# Replacements in a minibinder against a GNAT family protein

The target is a GNAT family protein from Bacillota.

Target sequence: MLEKICSPLIEFDYTGHLNLSLVMEMEKKNSRFVYVWSKDNHIDTIEDEDKLHLVIKAKSTQEIVGYIIIGGMKSKDKSLELERIVVDKKGKGYGREAIKLIKKLCFDILSYHRLWLDVFDDNEAAIKLYFNEGFVKEGLLRECKKYPEGYRSMLIMSILEHEYYNQNNQE

Starting minibinder sequence: SDEVKKLFEELEALYEKMKNNPPTDEDFARLKELAEKLMAEIRKSPEDYPDIEEKVKRYIVFYAINAN

Predicted structure:
């Protein structure tokens, strides 16, 4: 049954062109874990029918506290990718609630089979969050990104449809 | 089938209205009804409507994000 997705702390909204300076500012603050994109990269993503470009809004203030990029809306395999999540106001539970809503979007709304992501293997906070939210490590992309301090690796993590519904029934 | 095409055309027209005008609670209720009926019809022949299914995904996400 189709329903609105929201949580006690946050809701999503579509990223508009007027939000892009704020999105890029948040991105720049988090450049250790996300590439800094041009404005055109963001516009292309907003216009890409395979993607969703969303902002995270705190319900109490209506402030934008982060943004999300999701890929795979055209996937024949019903495999959705969380391509990017940036939370600007840390330590308030916004990241955890955003992941819960993305899982609801993937499984409850879209009826997809798989939600997956990659994450730098040195991003310990994000890895802990994904693990606590039921994601499973499925692989390592060894030394796939070149940085001035050396090559960095990315973990591949995923959660499957049946794992999502088993967790919800117990929670 | 004619039912799938009819539901899809109606859903697209409603979506365009809702994008261009402030949507009402009635608009969201109708969008939900059309999307659910259309998905039920598509499930009867899941290989026959890949382009329609693709667009309907965007409409149901629009509902999930924007409904009250």
């Amino acid at each position: 049954m189709l329903e609105k997705i929201c949580s006690p702390l946050i809701e999503f909204d579509y990223t508009g062109h007027l939000n892009l300076s704020l999105v890029m500012e948040m991105e720049k603050k988090n450049s250790r874990f996300v590439y800094v994109w041009s404005k055109d990269n963001h516009i292309d993503t907003i216009e890409d029918e395979d993607k969703l470009h969303l902002v995270i809004k705190a319900k109490s203030t209506q402030e934008i506290v982060g943004y999300i990029i999701i890929g795979g809306m055209k996937s024949k395999d019903k495999s959705l990718e969380l391509e990017r999540i940036v939370v600007d106001k840390k330590g308030k539970g916004y990241g955890r609630e955003a992941i819960k809503l993305i899982k609801k979007l993937c499984f409850d709304i879209l009826s997809y089979h798989r939600l997956w992501l990659d994450v730098f293997d040195d991003n310990e906070a994000a890895i802990k969050l994904y693990f606590n939210e039921g994601f499973v490590k499925e692989g390592l992309l060894r030394e796939c990104k070149k940085y001035p301090e050396g090559y960095r690796s990315m973990l591949i993590m995923s959660i499957l449809e049946h794992e999502y519904y088993n967790q919800n029934n117990q929670e | 089938s004619d039912e799938v095409k009819k539901l899809f055309e109606e859903l697209e027209a409603l979506y365009e209205k809702m994008k261009n005008n402030p949507p009402t609670d009635e608009d969201f209720a109708r969008l939900k009804e059309l999307a659910e009926k259309l998905m039920a019809e598509i499930r009867k022949s899941p290989e026959d409507y890949p382009d329609i299914e693709e667009k309907v995904k965007r409409y149901i996400v629009f509902y999930a994000i924007n409904a009250n």

All structures and binding outcomes here are predictions from modeled interfaces, not measurements.

## Round 1

Lys32→Ala/Glu36→Asp is predicted to worsen affinity relative to the starting design. Both original side chains, on the binder's second helix, rest against target Leu2 and hydrogen-bond to its backbone. Alanine keeps only the nonpolar contact, while the shorter aspartate bonds to the backbone of target Met1 instead. A looser hold on Leu2 is a plausible cause.

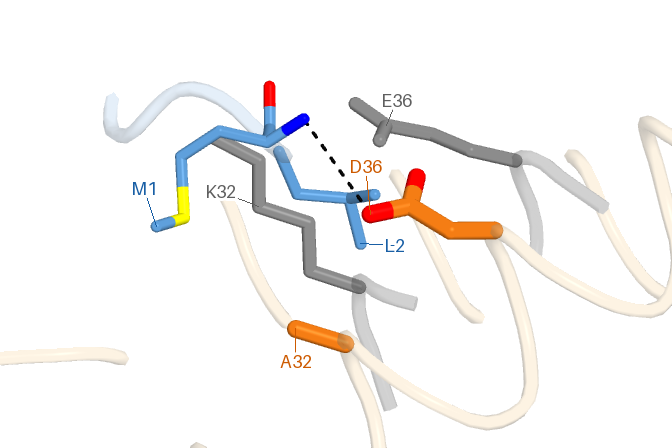
Glu36→Asp and Lys32→Ala beside target Met1 and Leu2, with old side chains gray, new ones orange and target residues blue. Here and below, any dashes link polar atoms that lie close in one sampled model; the text follows the consensus of the predictions, so the two can differ.

## Round 2

Compared with the running best, Glu36→Arg/Phe62→Trp/Asn66→Ser produces looser modeled binding. Arg36 only grazes target Leu2, giving up the glutamate's hydrogen bond. On the binder's third helix, Trp62 leans against target Tyr14 but lacks the earlier backbone bond to it, and Ser66 is as peripheral as the asparagine. The lost bonds may outweigh the aromatic contact.

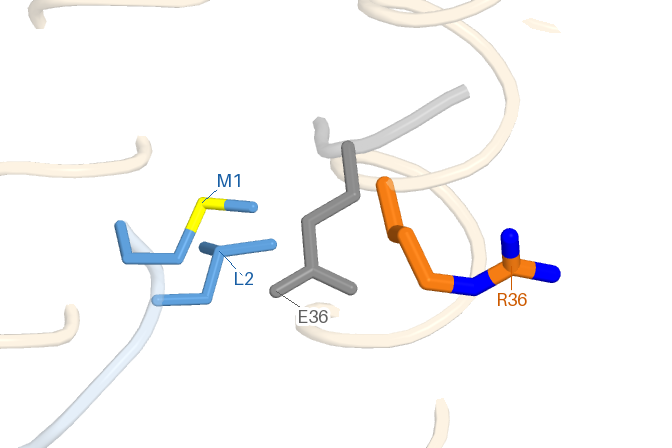
Glu36→Arg near target Met1 and Leu2.

## Round 3

The predicted effect of Phe62→Leu/Tyr63→Asp/Asn66→Arg on binding is a large reduction. No reliable complex emerges, so the new contacts are unknown. Binder Tyr63 normally covers target Leu2 and Glu3, and aspartate would trade that broad ring for a negative charge near a glutamate, one possible source of the loss.

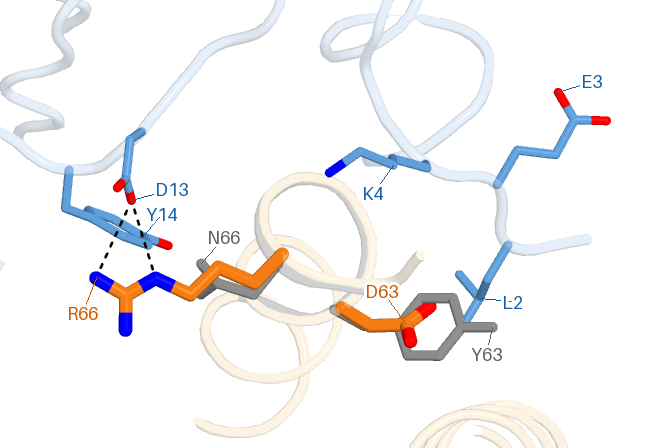
Asn66→Arg and Tyr63→Asp with target Leu2, Glu3, Lys4, Asp13 and Tyr14.

## Round 4

For Glu36→Asp/Glu54→Asp/Lys57→Ala, the computed verdict is unfavorable. Binder Lys57 reaches from the third helix to target Met73, Leu110 and Tyr112, hydrogen-bonding to the Met73 backbone and to Tyr112. Alanine is too short to do either. Asp36 also loses its grip on target Leu2, whereas Asp54 still meets target Lys74, so the truncations at 36 and 57 are the likelier causes.

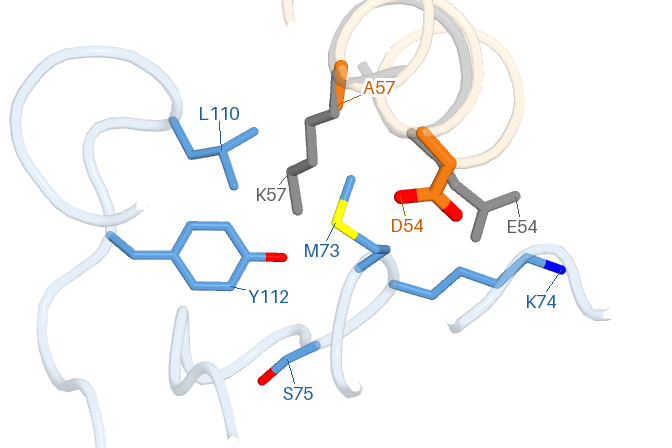
Lys57→Ala and Glu54→Asp with target Met73, Lys74, Ser75, Leu110 and Tyr112.

## Round 5

Given Ala64→Pro/Ala67→Phe/Asn68→Arg, the variant is expected to fall far short of the running best. Its placement on the target is uncertain. Binder Ala64 normally nestles against target Ile5 and Ile109 and forms a backbone-to-backbone hydrogen bond with Ile5. Proline lacks an amide hydrogen and distorts helices, so it may disrupt this pairing, although the accompanying tail replacements could contribute.

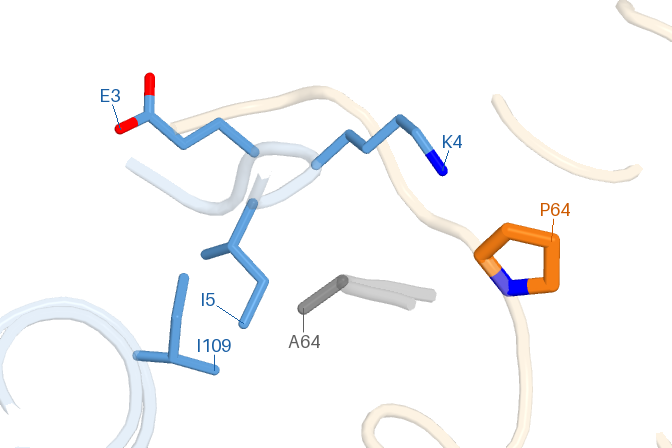
Ala64→Pro, with the variant laid onto the earlier design's pose, near target Glu3, Lys4, Ile5 and Ile109.

## Round 6

With Leu38→Ala/Phe62→Trp, predicted affinity is maintained. Binder position 38 makes no lasting contact with either side chain. Trp62 keeps the backbone bond to target Tyr14 and adds side-chain contact, without evident benefit. Its tolerance here suggests that the loss in round 2 owes more to the other replacements. The starting design remains the running best.

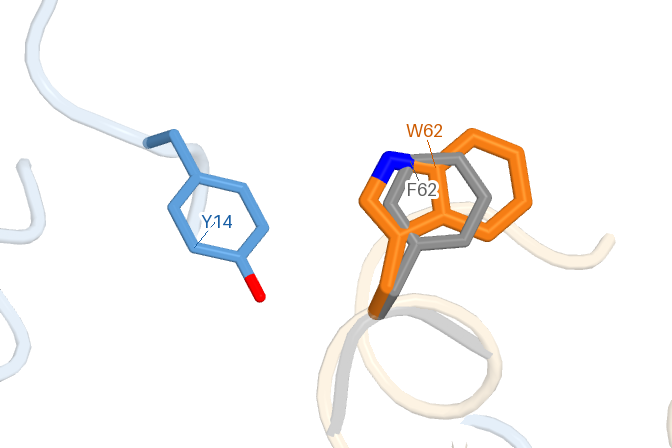
Phe62→Trp beside target Tyr14.

## Round 7

Glu53→Lys/Tyr63→Ser/Ala67→Met produces much looser modeled binding than the running best. Reversing the charge at binder position 53 removes a salt bridge to target Lys78. Ser63 scarcely reaches target Leu2, and the second helix loses its hydrogen bonds to that residue. Met67 adds contact with target Glu3 and Lys4, apparently too little to compensate.

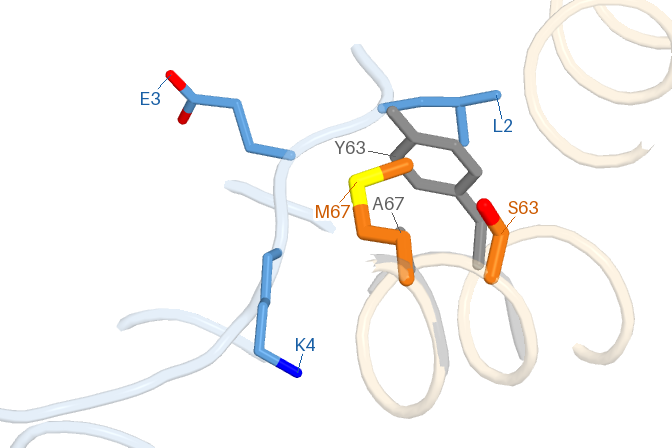
Ala67→Met and Tyr63→Ser with target Leu2, Glu3 and Lys4.

## Round 8

The predicted effect of Val4→Ala/Glu54→Trp is an improvement. Binder Glu54 meets only target Lys74, whereas tryptophan spans both Lys74 and Glu49, its flat ring suiting the aliphatic stems of these loop residues. Nearby, binder Arg58 gains a bond to the target's Glu49 backbone, and binder Lys57 shifts its hydrogen bonding to the target's Leu110 backbone. Binder position 4 lies outside the interface, so tryptophan is the likelier contributor, though it is not tested alone. Both replacements enter the running best.

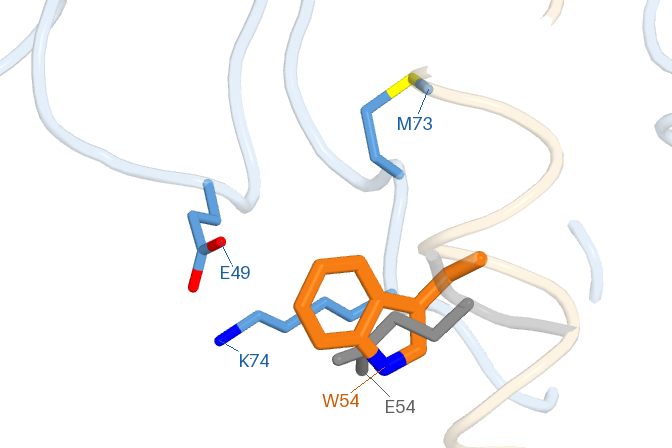
Glu54→Trp with target Glu49, Met73 and Lys74.

## Round 9

For Ala35→Asn/Glu36→Asn/Glu53→Phe, the computed verdict is strongly unfavorable. Asn35 still touches target Leu2 but presents a polar amide to that hydrophobic residue, while Asn36 draws back from target Met1 and Leu2. Phe53 cannot renew the salt bridge to target Lys78 and finds no other partner. Both regions probably suffer.

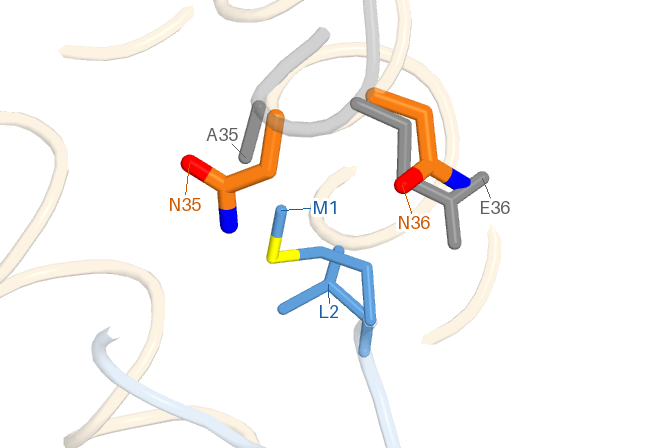
Glu36→Asn and Ala35→Asn beside target Met1 and Leu2.

## Round 10

Given Lys5→Glu/Glu26→Ala, the variant is expected to roughly equal the running best. These positions, on the binder's first and second helices, stay clear of the target before and after, which may explain why their charges matter little. The variant is not adopted.

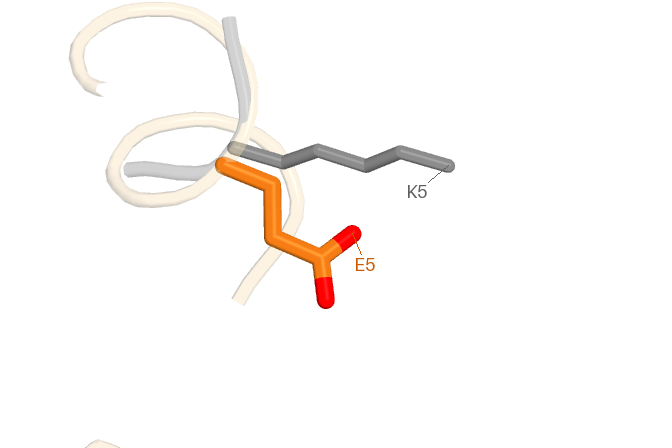
Lys5→Glu, with no target residue close enough to be drawn.

## Round 11

With Glu26→Ala/Leu31→Phe/Ala67→Val, predicted affinity improves. Binder Leu31 only brushes target Leu2, but the larger phenylalanine settles against it. In the binder's tail, Val67 keeps the backbone bond to target Lys4 and adds side-chain contact. These gains seem to outweigh losses that include binder Lys32's hydrogen bond to Leu2. Ala26 makes no contact and belonged to the neutral pair in round 10, so Phe31, Val67 or both probably account for the gain. All three replacements are carried forward.

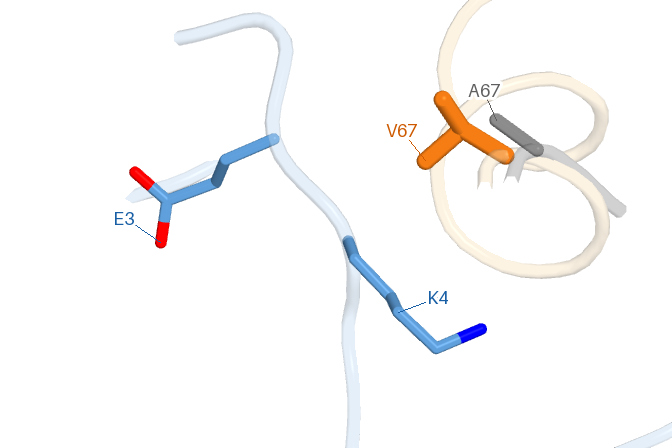
Ala67→Val beside target Glu3 and Lys4.

## Round 12

Lys55→His/Ile60→Phe/Tyr63→Val produces far looser modeled binding than the running best. Binder Ile60 bridges target Met1, Leu2 and Leu110, but phenylalanine retains only Leu2. Val63 largely relinquishes the tyrosine's contacts with target Leu2 and Glu3, and position 55 faces no target residue. Shape seems to matter here as well as hydrophobicity.

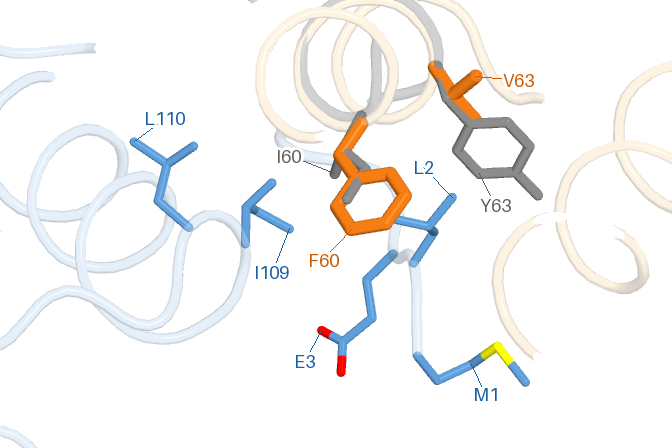
Ile60→Phe and Tyr63→Val with target Met1, Leu2, Glu3, Ile109 and Leu110.

## Round 13

The predicted effect of Lys32→Val/Trp54→Ser/Phe62→Pro is a large reduction. The variant has no dependable bound arrangement, so any explanation is tentative. Serine removes the ring spanning target Glu49 and Lys74, proline may bend the third helix where it bonds to target Tyr14, and valine shortens a side chain flanking target Leu2.

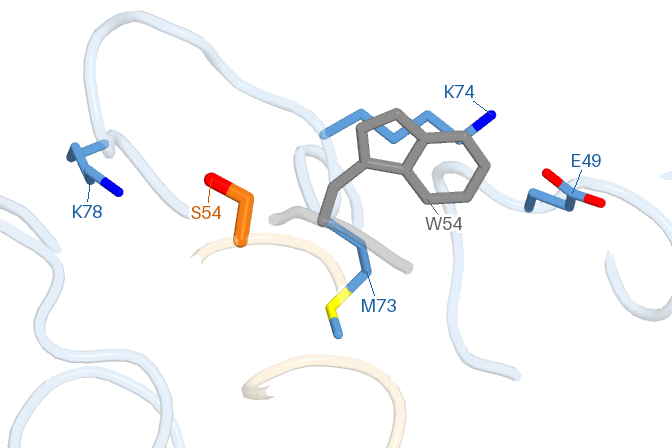
Trp54→Ser with target Glu49, Met73, Lys74 and Lys78.

## Round 14

For Lys32→Arg/Arg58→Asp, the computed verdict is strongly unfavorable. Binder Arg58 hydrogen-bonds to the backbones of target Glu49 and Lys51. Aspartate cannot donate those bonds and brings negative charge toward an acidic loop, and binder Glu53 also loses its salt bridge. Arg32 actually gains a bond to the target's Leu2 backbone, making position 58 the stronger suspect.

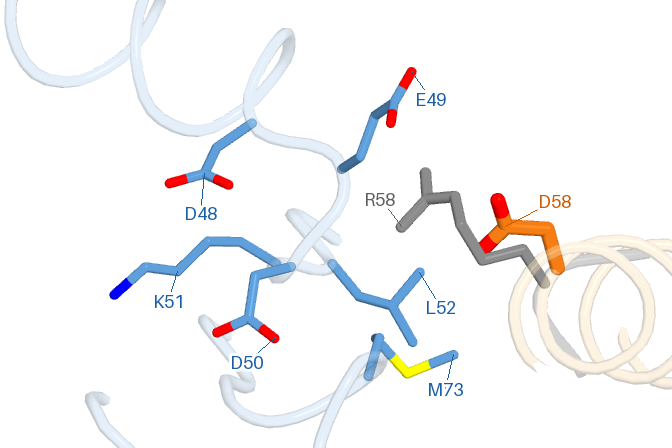
Arg58→Asp with target Asp48, Glu49, Asp50, Lys51, Leu52 and Met73.

## Round 15

Given Met39→Leu/Ala64→Leu/Ile65→Leu, the variant is expected to fall well short of the running best. Leu39 loses contact with target Met1. Leu64 extends to target Ile109 but forfeits the backbone pairing with target Ile5, while Leu65 spreads from target Tyr14 onto Phe12 and Asp13. Extra bulk at 64 may hold the backbones apart, at a cost the added contacts do not repay.

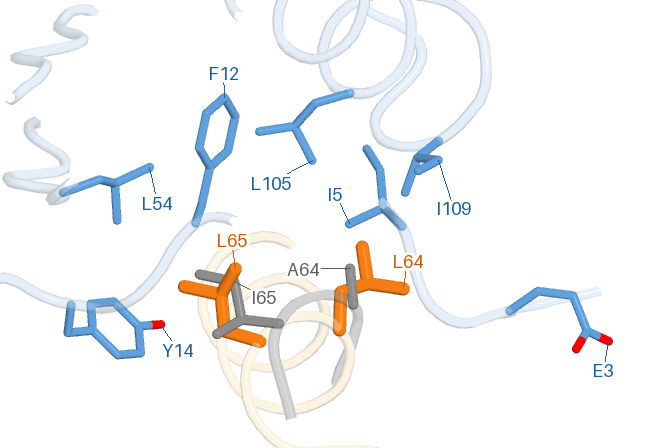
Ile65→Leu and Ala64→Leu with target Glu3, Ile5, Phe12, Tyr14, Leu54, Leu105 and Ile109.

## Round 16

With Ser1→Met/Leu38→Ala/Asp51→Glu, predicted affinity is essentially unchanged. None of these binder positions engages the target with either side chain, and contacts elsewhere shift only a little. The running best is retained.

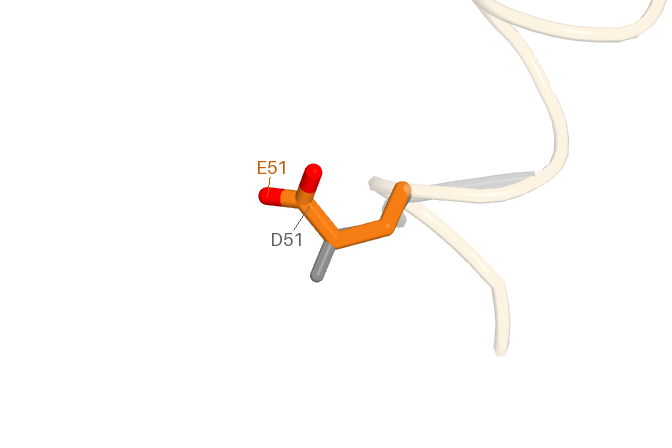
Asp51→Glu, with no target residue close enough to be drawn.

## Round 17

Compared with the running best, Tyr15→His/Trp54→Arg produces looser modeled binding. Binder position 15 is away from the interface. Arg54 loses the tryptophan's contact with target Glu49 and sets a positive charge beside target Lys74, while binder Glu53's salt bridge disappears. Repulsion and reduced coverage are both plausible causes.

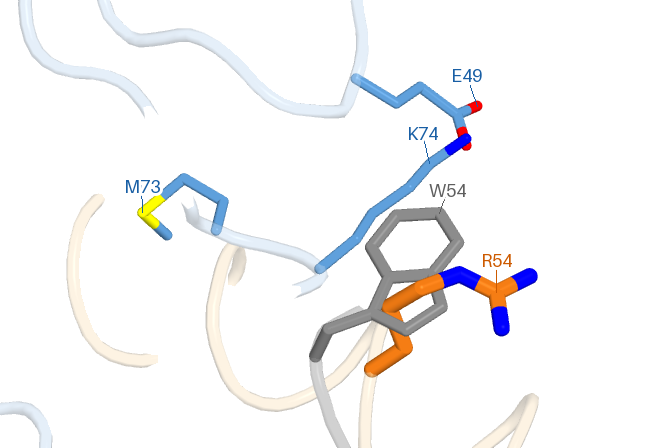
Trp54→Arg with target Glu49, Met73 and Lys74.

## Round 18

The predicted effect of Ile65→Met/Asn68→Phe is a large reduction. Met65 reaches beyond target Tyr14 to Phe12, Asp13 and Leu54, while the terminal Phe68 finds no partner. Meanwhile, binder Lys57 and Ile60 loosen their hold on target Leu110, and binder Ala64 loses side-chain contact with target Ile5. The helix may sit differently, but the contacts do not clearly explain so large a loss.

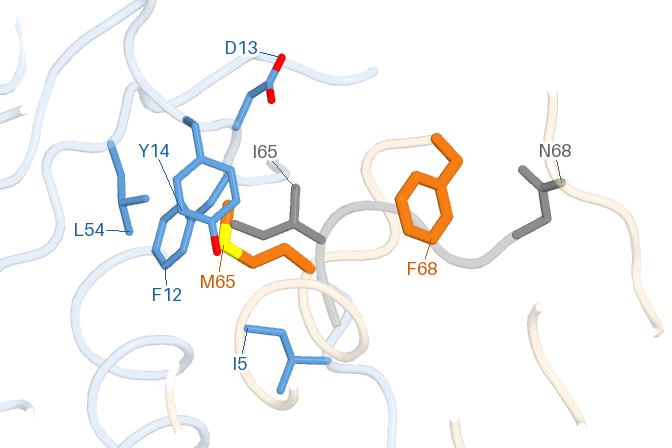
Ile65→Met and Asn68→Phe with target Ile5, Phe12, Asp13, Tyr14 and Leu54.

## Round 19

For Ala35→Phe/Ile65→Thr, the computed verdict is strongly unfavorable. Phe35 meets target Leu2, as alanine already does, and the smaller, polar Thr65 only skims target Ile5, Phe12 and Tyr14. Contacts with target Lys78 and Leu110 are also lost. Crowding at 35 or a poor fit at 65 could be responsible.

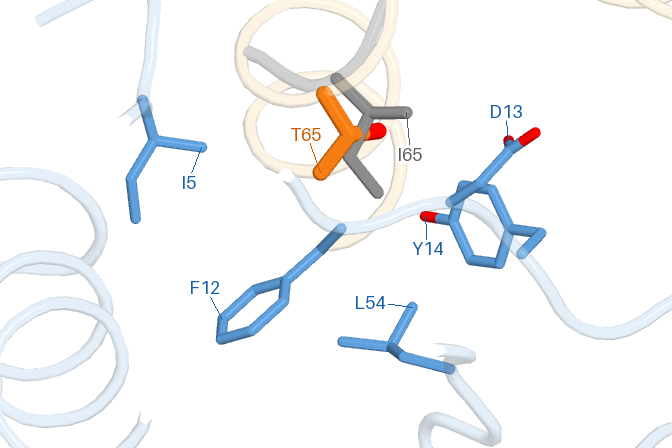
Ile65→Thr with target Ile5, Phe12, Asp13, Tyr14 and Leu54.

## What the predictions favor

The best design overall comes from round 11. It carries Val4→Ala/Glu26→Ala/Leu31→Phe/Glu54→Trp/Ala67→Val and is predicted to bind better than the starting design, with a confidently modeled interface.

Final minibinder sequence: SDEAKKLFEELEALYEKMKNNPPTDADFARFKELAEKLMAEIRKSPEDYPDIEWKVKRYIVFYAINVN

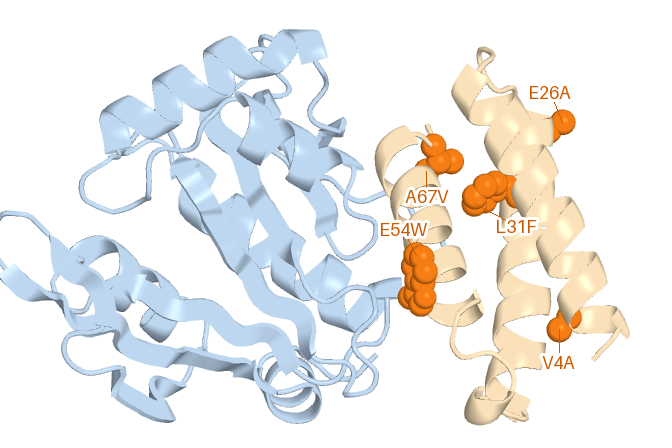
The final complex, with the target pale blue, the binder pale orange and side chains that differ from the start as orange spheres.

Because replacements come in groups, preferences at individual positions are inferences. The predictions favor enclosing the target's N-terminal Met1 and Leu2 with binder Phe31, Ala35, Met39, Ile60 and Tyr63, flanked by the long side chains of Lys32 and Glu36. Every variant that replaces Glu36 or Tyr63 fares worse.

Along the binder's third helix, they favor an acid at 53 for target Lys78, a broad aromatic at 54 across target Glu49 and Lys74, lysine at 57 reaching target Leu110 and Tyr112, and arginine at 58 for the backbone of the target's acidic loop. Binder Val61 supplies nonpolar contact with target Leu52 and Leu110. Toward the tail, the preferred pattern is phenylalanine or tryptophan at 62, alanine at 64 allowing backbone pairing with target Ile5, isoleucine at 65 against target Tyr14, and valine at 67 beside target Lys4.

The features to avoid, on these predictions, are proline in the third helix, charge reversal at 53 or 58, positive charge at 54, a small residue at 63, and added bulk at 35, 60 or 64. Extra contact appears useful only when the existing backbone pairing and fit are largely preserved.